Designing a nanobody against a YukD family protein

A tyrosine on a helix marks this site, where nonpolar side chains lie beside the open edge of a β-strand. The target is a YukD family type VII secretion protein from Bacillota, or possibly one domain of it.

Target sequence: MDERVLVEVYVPAAGKYLEILLPVQAQLRSLHIYVAQLLEQTWGLKENSLADCCWYLEQQDILPNFQLTVQEAGIRNGERIVLL

Starting nanobody: QVQLVESGGGLVQPGGSLRLSCAASGFTISDVSMGWYRQAPGKQRELVARFDYDGGIYYADSVKGRFTISGDNAKNTVYLQMNSLKPEDTAVYYCNAEERINPNVPIAVSYWGQGTQVTVSS

Here is the predicted structure of the unmutated complex.
Amino acid sequence: MDERVLVEVYVPAAGKYLEILLPVQAQLRSLHIYVAQLLEQTWGLKENSLADCCWYLEQQDILPNFQLTVQEAGIRNGERIVLL
Amino acid sequence: QVQLVESGGGLVQPGGSLRLSCAASGFTISDVSMGWYRQAPGKQRELVARFDYDGGIYYADSVKGRFTISGDNAKNTVYLQMNSLKPEDTAVYYCNAEERINPNVPIAVSYWGQGTQVTVSS
């Protein structure tokens, strides 16, 4: 996993964000598991409170298919991903 | 609260030297990967030097032999010594920390400082 993109992951319900490096070849479904757990741990949220969120790609104005990889979804450096 | 504060930037003549500092708070610099990036106007931010907590050090080819990254764990501060500066080194320099819980997790949190301007001009 040599290539990564830097994204902003924002959770409106928490009013917080982190900047996260995502490997371009990984599927969004797999990455969401890690992203949700990381944010829950970092912010002290209840376990699995973010598990059912979807991703909204703000600059593209779409909800991507979770079976796509980061690269296939067109996610580039500077993408703002909103967890809804 | 994680905070990275860069200092030491300025205007310098070609061939000169500067030392940048990055004071970290909210975490211990030896627990994470620390690095310096730079961004010139109209260009993408690029990695300049990185210092992993396990001893790995990387330099971009354009700065190798001229720049040195180092750390002072007692001051929780990372440095970039920049020698033989060239006009193409002109950029905003950013301190960065990457935190990964363990090597099996494919993602990392990235923290950034506000940046310090380095201008190399005659």

All structures and binding effects here are computed and would need confirming by experiment. Numbering is sequential along each chain, not an antibody scheme.

The binder's CDR3 loop initially covers the tyrosine, target Y34, and pairs with the strand at target E19 and L21. Each round applies swaps to the baseline, the best binder so far. Swaps lie in CDR3 unless noted.

1. P106 rests on target Y34, I107 on target I20, Y34, V35 and L38, and S110 on target E19 and L21. Do P106V, I107T and S110D make a better binder? No, a far poorer one is predicted, with no reliable placement. Threonine brings polarity to a greasy patch and aspartate may repel target E19, but neither effect is isolated.

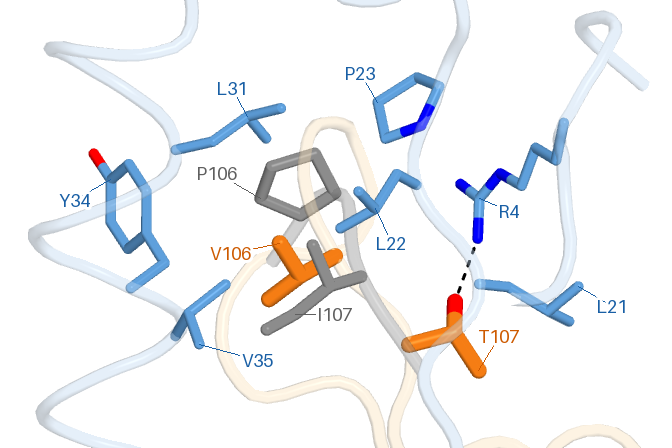
I107T and P106V near target L21, Y34 and V35, with old side chains gray, new ones orange and target residues blue. Each close-up shows one of several predicted models, with close polar atoms joined by dashes; the description keeps to bonds found in a majority of the models.

2. S110 shares a backbone hydrogen bond with target E19. Is the S110N variant stronger than the baseline? No, it is predicted to be far weaker, and its position is uncertain. The contacts do not explain why so modest a swap costs so much.

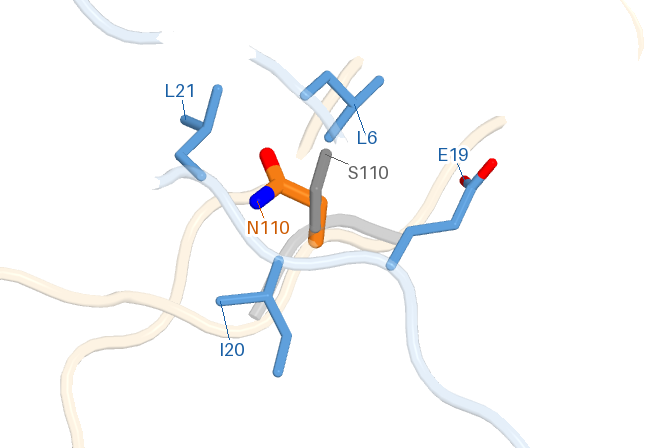
S110N beside target L6, E19 and L21.

3. R50 in CDR2 sits near the like-charged target R4, A108 pairs with target L21's backbone, and Y111 grazes target L18. Do R50Y, A108V and Y111F hurt or help? They hurt predicted binding badly, leaving no dependable pose. Valine may crowd the paired strands, though any of the three could be responsible.

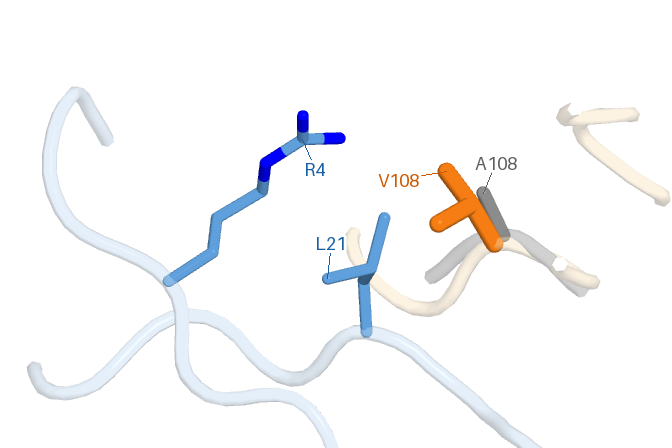
A108V overlaid on the earlier design's pose, near target R4 and L21.

4. V32 in CDR1 has no steady target contact. Is V32A a help, a hindrance or neither? A help, by prediction, and it joins the baseline. Alanine makes no steady contact either, and P106 leaves target Y34, so the benefit may be indirect, perhaps through how the loops settle.

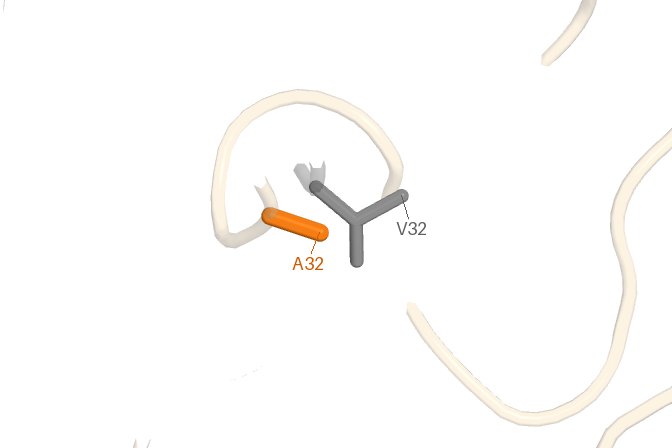
V32A, with no target residue close enough to draw.

5. E99 has no steady partner, I101 touches target L38, and S110 lies along target E19 and L21. Do E99V, I101V and S110N give a better binder? Yes, the model favors them, and all are kept. V99 stays out of contact, V101 still touches target L38, and P106 returns to target Y34. N110 keeps the backbone pairing, adds a hydrogen bond to target E19 and meets target L6. Given round 2, asparagine's value apparently depends on the surrounding sequence.

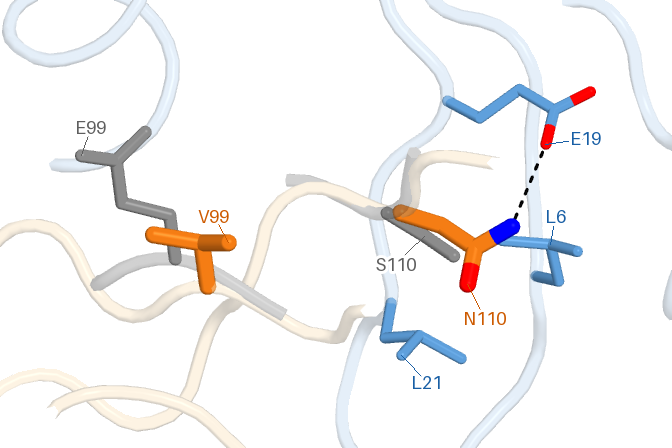
S110N and E99V, with target L6, E19 and L21.

6. V105 leans on target Y34. Is the V105I variant stronger? No, it is predicted to be equivalent and is not kept. Isoleucine meets the same ring, so its extra carbon seems to add little.

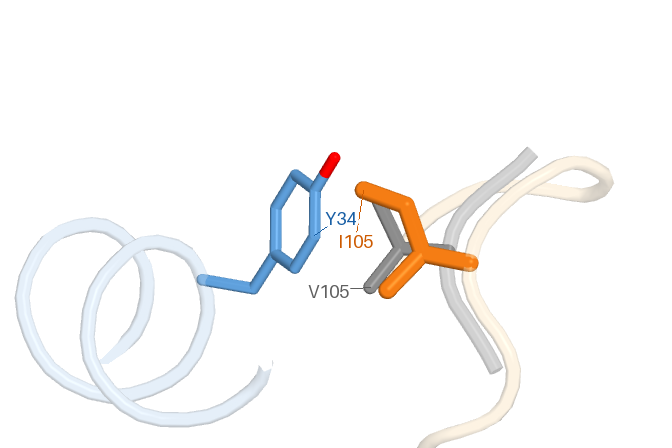
V105I against target Y34.

7. V109 sits against target L18 and L38, while N110 bonds to target E19 and touches target L6. Do V109L and N110I hurt or help? They greatly hurt computed binding. L109 also reaches target I20 and I110 reaches target L21, but asparagine's extra hydrogen bond disappears and binder R100 nears the like-charged target R4. The added packing may be crowding.

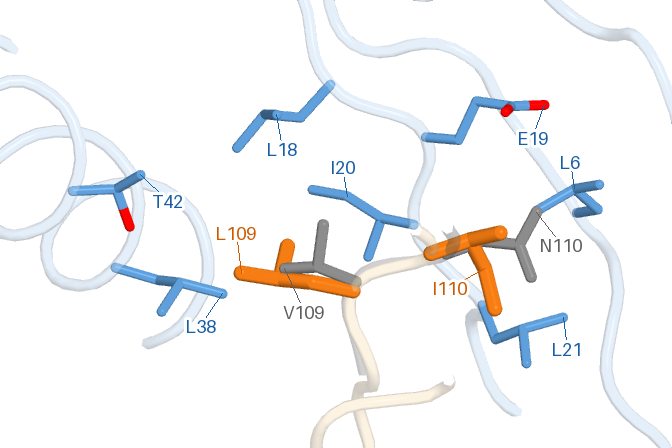
V109L and N110I among target L6, L18, E19, I20 and L38.

8. D52 in CDR2 has no steady partner, E98 forms a salt bridge with target R4, and I107 contacts target Y34, V35 and L38. What is the verdict on D52L, E98W and I107W? A major hindrance is predicted, with no trustworthy pose. Tryptophan may be too large at 107, although the other swaps cloud that reading.

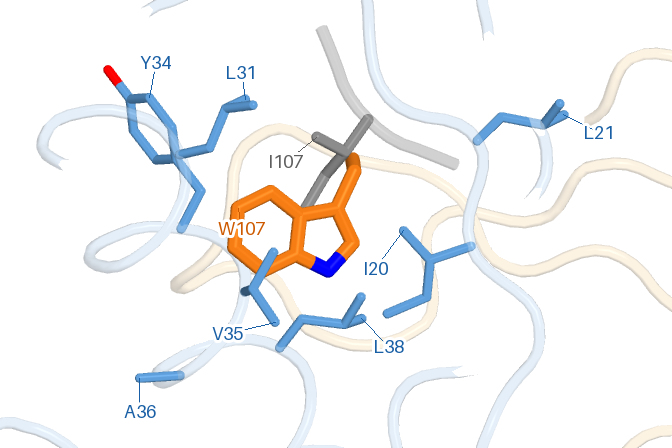
I107W overlaid on the earlier design's pose, near target I20, Y34, V35 and L38.

9. I107 lies on the target helix, and N110 contacts target L6 and E19. Do I107M and N110S make a better binder? No, the prediction is poorer. M107 trades target L38 for I20 and L22, and P106 leaves target Y34. S110 retains only the backbone bond, so losing asparagine's contacts may account for the decline.

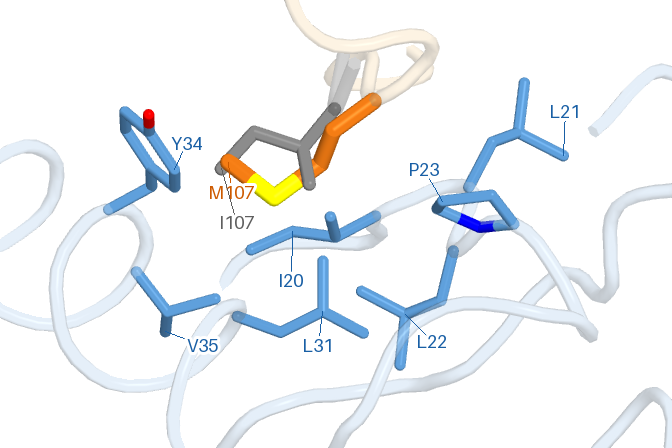
I107M among target I20, L22, Y34 and V35.

10. Y53 in CDR2 brushes target R4, V105 touches target Y34, and I107 touches target Y34, V35 and L38. Is the variant with Y53E, V105I and I107M stronger? Yes, it is modelled as stronger and becomes the baseline. E53 has no steady contact, I105 stays on target Y34, and P106 leaves it. Flexible M107 spans target I20, L22, Y34 and V35, plausibly fitting well between strand and helix, though the credit cannot be divided.

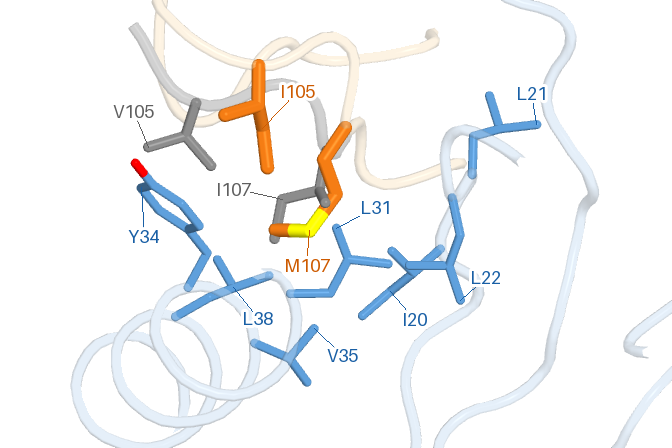
I107M and V105I with target I20, L22, Y34 and V35.

11. E98 pairs with target R4, M107 lies between strand and helix, and A108 adjoins target L21. Do E98W, M107W and A108I hurt or help? They severely hurt predicted binding, and no convincing complex emerges. As in round 8, excess bulk is a plausible cause.

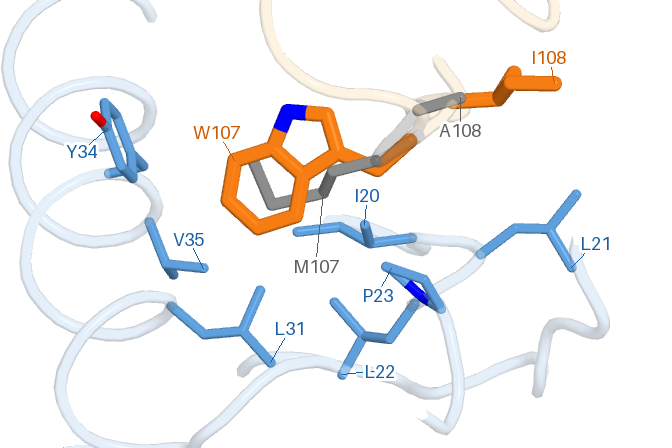
M107W and A108I near target I20, L21, L22 and Y34.

12. V101 touches target L38, V109 touches target L18 and L38, and Y111 skims target L18. Are V101A, V109Y and Y111R a help or a hindrance? A large hindrance, the model suggests, with the placement unresolved. Tyrosine may overfill the space at 109 while alanine gives up cover at 101.

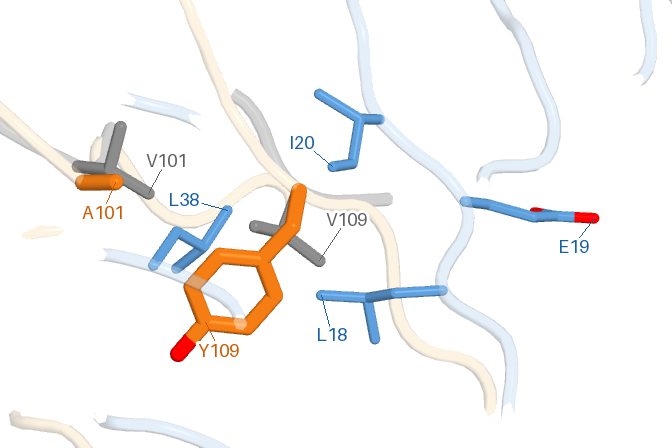
V109Y and V101A near target L18, I20 and L38.

13. V101 contacts target L38, and N102 contacts target Y34. Do V101F and N102F make a better binder? Yes, a better one is predicted, and both carry forward. Both rings touch target L38, and F102 also covers target Y34. Binder N104 gains a hydrogen bond to target Y34, and P106's backbone gains one to target R4. The nonpolar helix face probably suits broad aromatic side chains.

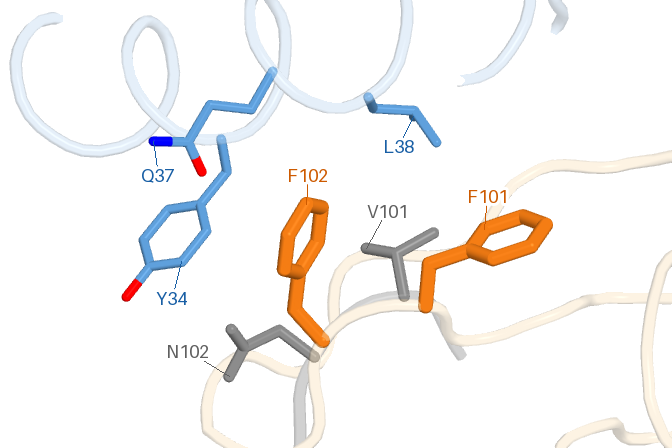
N102F and V101F beside target Y34, Q37 and L38.

14. A108 nestles against target L21, backbone bonded to backbone. Is the A108I variant stronger? No, it is computed to be weaker. Isoleucine keeps the pairing and reaches target R4, but E98 loses its salt bridge, N110 leaves target L6, and R100 approaches target R4. The larger side chain seems to disturb its neighbors.

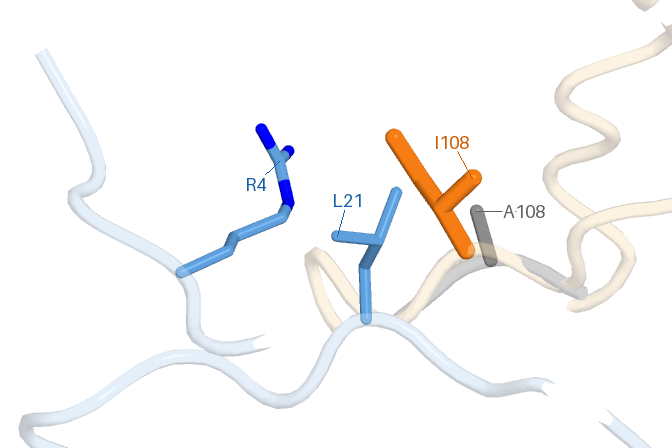
A108I next to target R4 and L21.

15. V109 fits against target L18 and L38. Does V109L alone hurt or help? It hurts predicted binding sharply. Leucine again reaches target I20, while P106 loses its bond to target R4. This spot likely needs valine's compact, strand-favoring shape, which could also explain round 7.

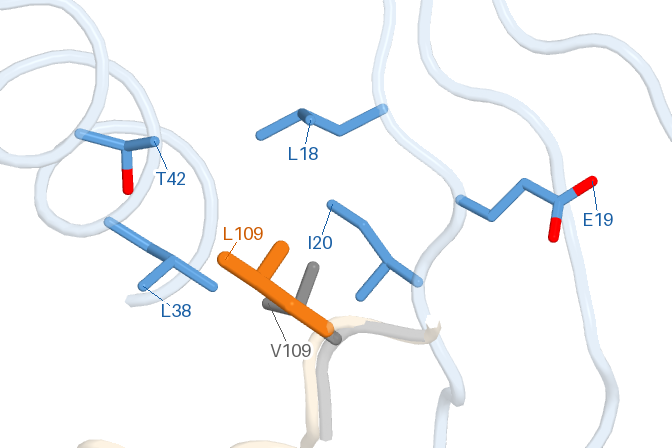
V109L among target L18, I20, L38 and T42.

16. E98 forms a salt bridge with target R4 and touches target L21. Is E98F a help, a hindrance or neither? Neither, really, in the prediction, so E98 stays. Phenylalanine keeps the L21 contact, while the salt bridge and N110's contact with target L6 vanish. The charge pair appears dispensable, or the ring compensates.

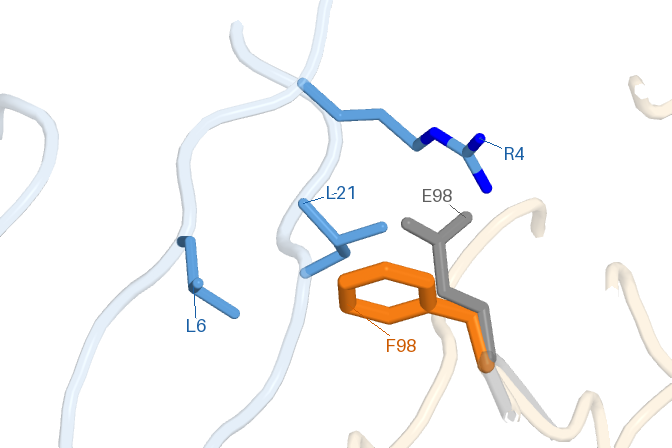
E98F near target R4, L6 and L21.

17. F101 and F102 cover target L38, F102 also meets target Y34, and N110 contacts target L6 and E19. Do F101V, F102S and N110S make a better binder? No, a poorer one is expected. Position 102 loses target L38, and 110 loses target L6 and its extra hydrogen bond. The bonds from N104 and P106 also go. Framework W112 gains a hydrogen bond to target E19, apparently too little to compensate.

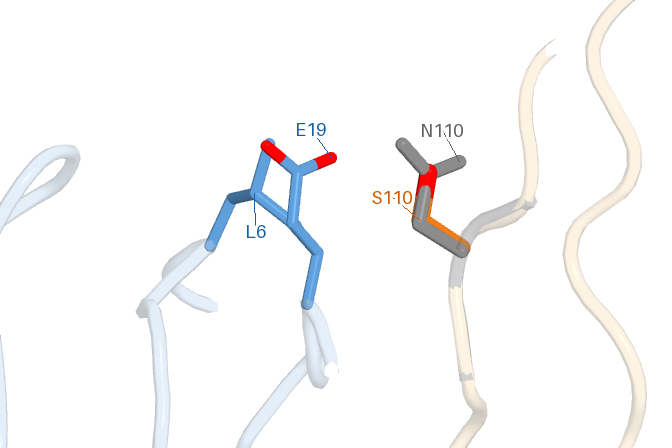
N110S beside target L6 and E19.

18. F102 covers target Y34 and L38, P106 meets target R4 and P23, and M107 lies between strand and helix. Is the variant with F102M, P106Y and M107F stronger? No, it is modelled as far weaker. F107 adds target L31 and L38, but Y106 only grazes the target, M102 and V109 lose target L38, and N104 loses its bond to target Y34. A rigid ring at 107 or the missing proline may shift the loop.

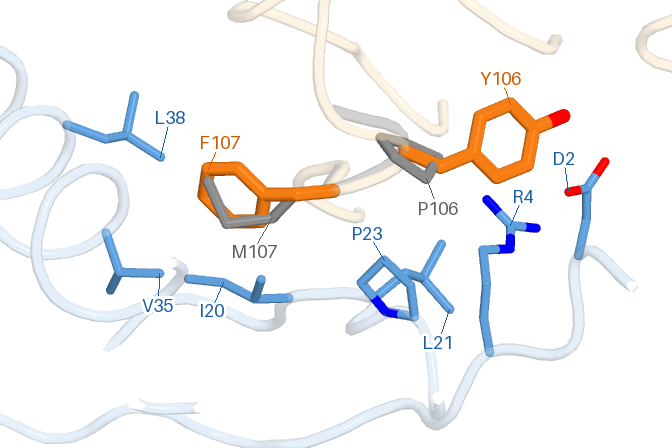
M107F and P106Y near target R4, I20, P23, V35 and L38.

The best design comes from round 13 and carries V32A, Y53E, E99V, I101F, N102F, V105I, I107M and S110N. Its interface is modelled with confidence, and its predicted binding is far better than the start's.

Final nanobody: QVQLVESGGGLVQPGGSLRLSCAASGFTISDASMGWYRQAPGKQRELVARFDEDGGIYYADSVKGRFTISGDNAKNTVYLQMNSLKPEDTAVYYCNAEVRFFPNIPMAVNYWGQGTQVTVSS

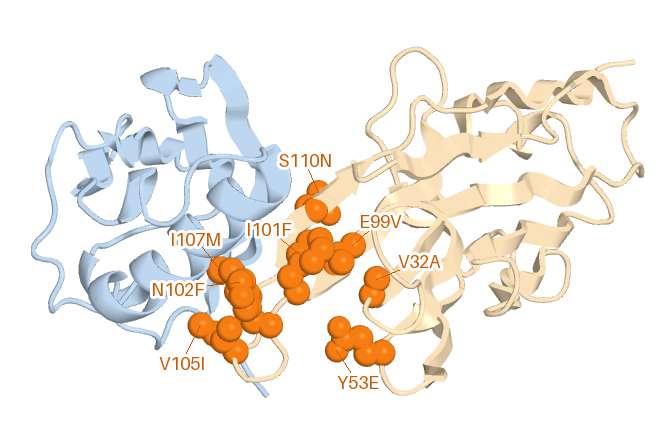
The final complex, with the target pale blue, the binder pale orange and side chains changed from the start as orange spheres.

What does this target want from a binder? The predictions favor a CDR3 that pairs with the target's strand while covering its helix. Binder positions 108 and 110 supply backbone bonds to target L21 and E19. Small alanine suits 108, compact valine suits 109, and asparagine suits 110 in the later designs, though it fares badly in the starting sequence.

Over target Y34 and L38, the predictions favor phenylalanines at binder 101 and 102, supported by N104's hydrogen bond and either valine or isoleucine at 105. Position 107 takes a nonpolar, non-aromatic side chain, methionine in the best design, with proline retained at 106. Away from the interface, alanine is favored at 32, while 98 accepts glutamate or phenylalanine.

The predictions argue against enlarging 108 or 109, and every combination with an aromatic ring at 107 fares badly. Touching more target residues is no guarantee of stronger predicted binding when neighboring contacts are lost.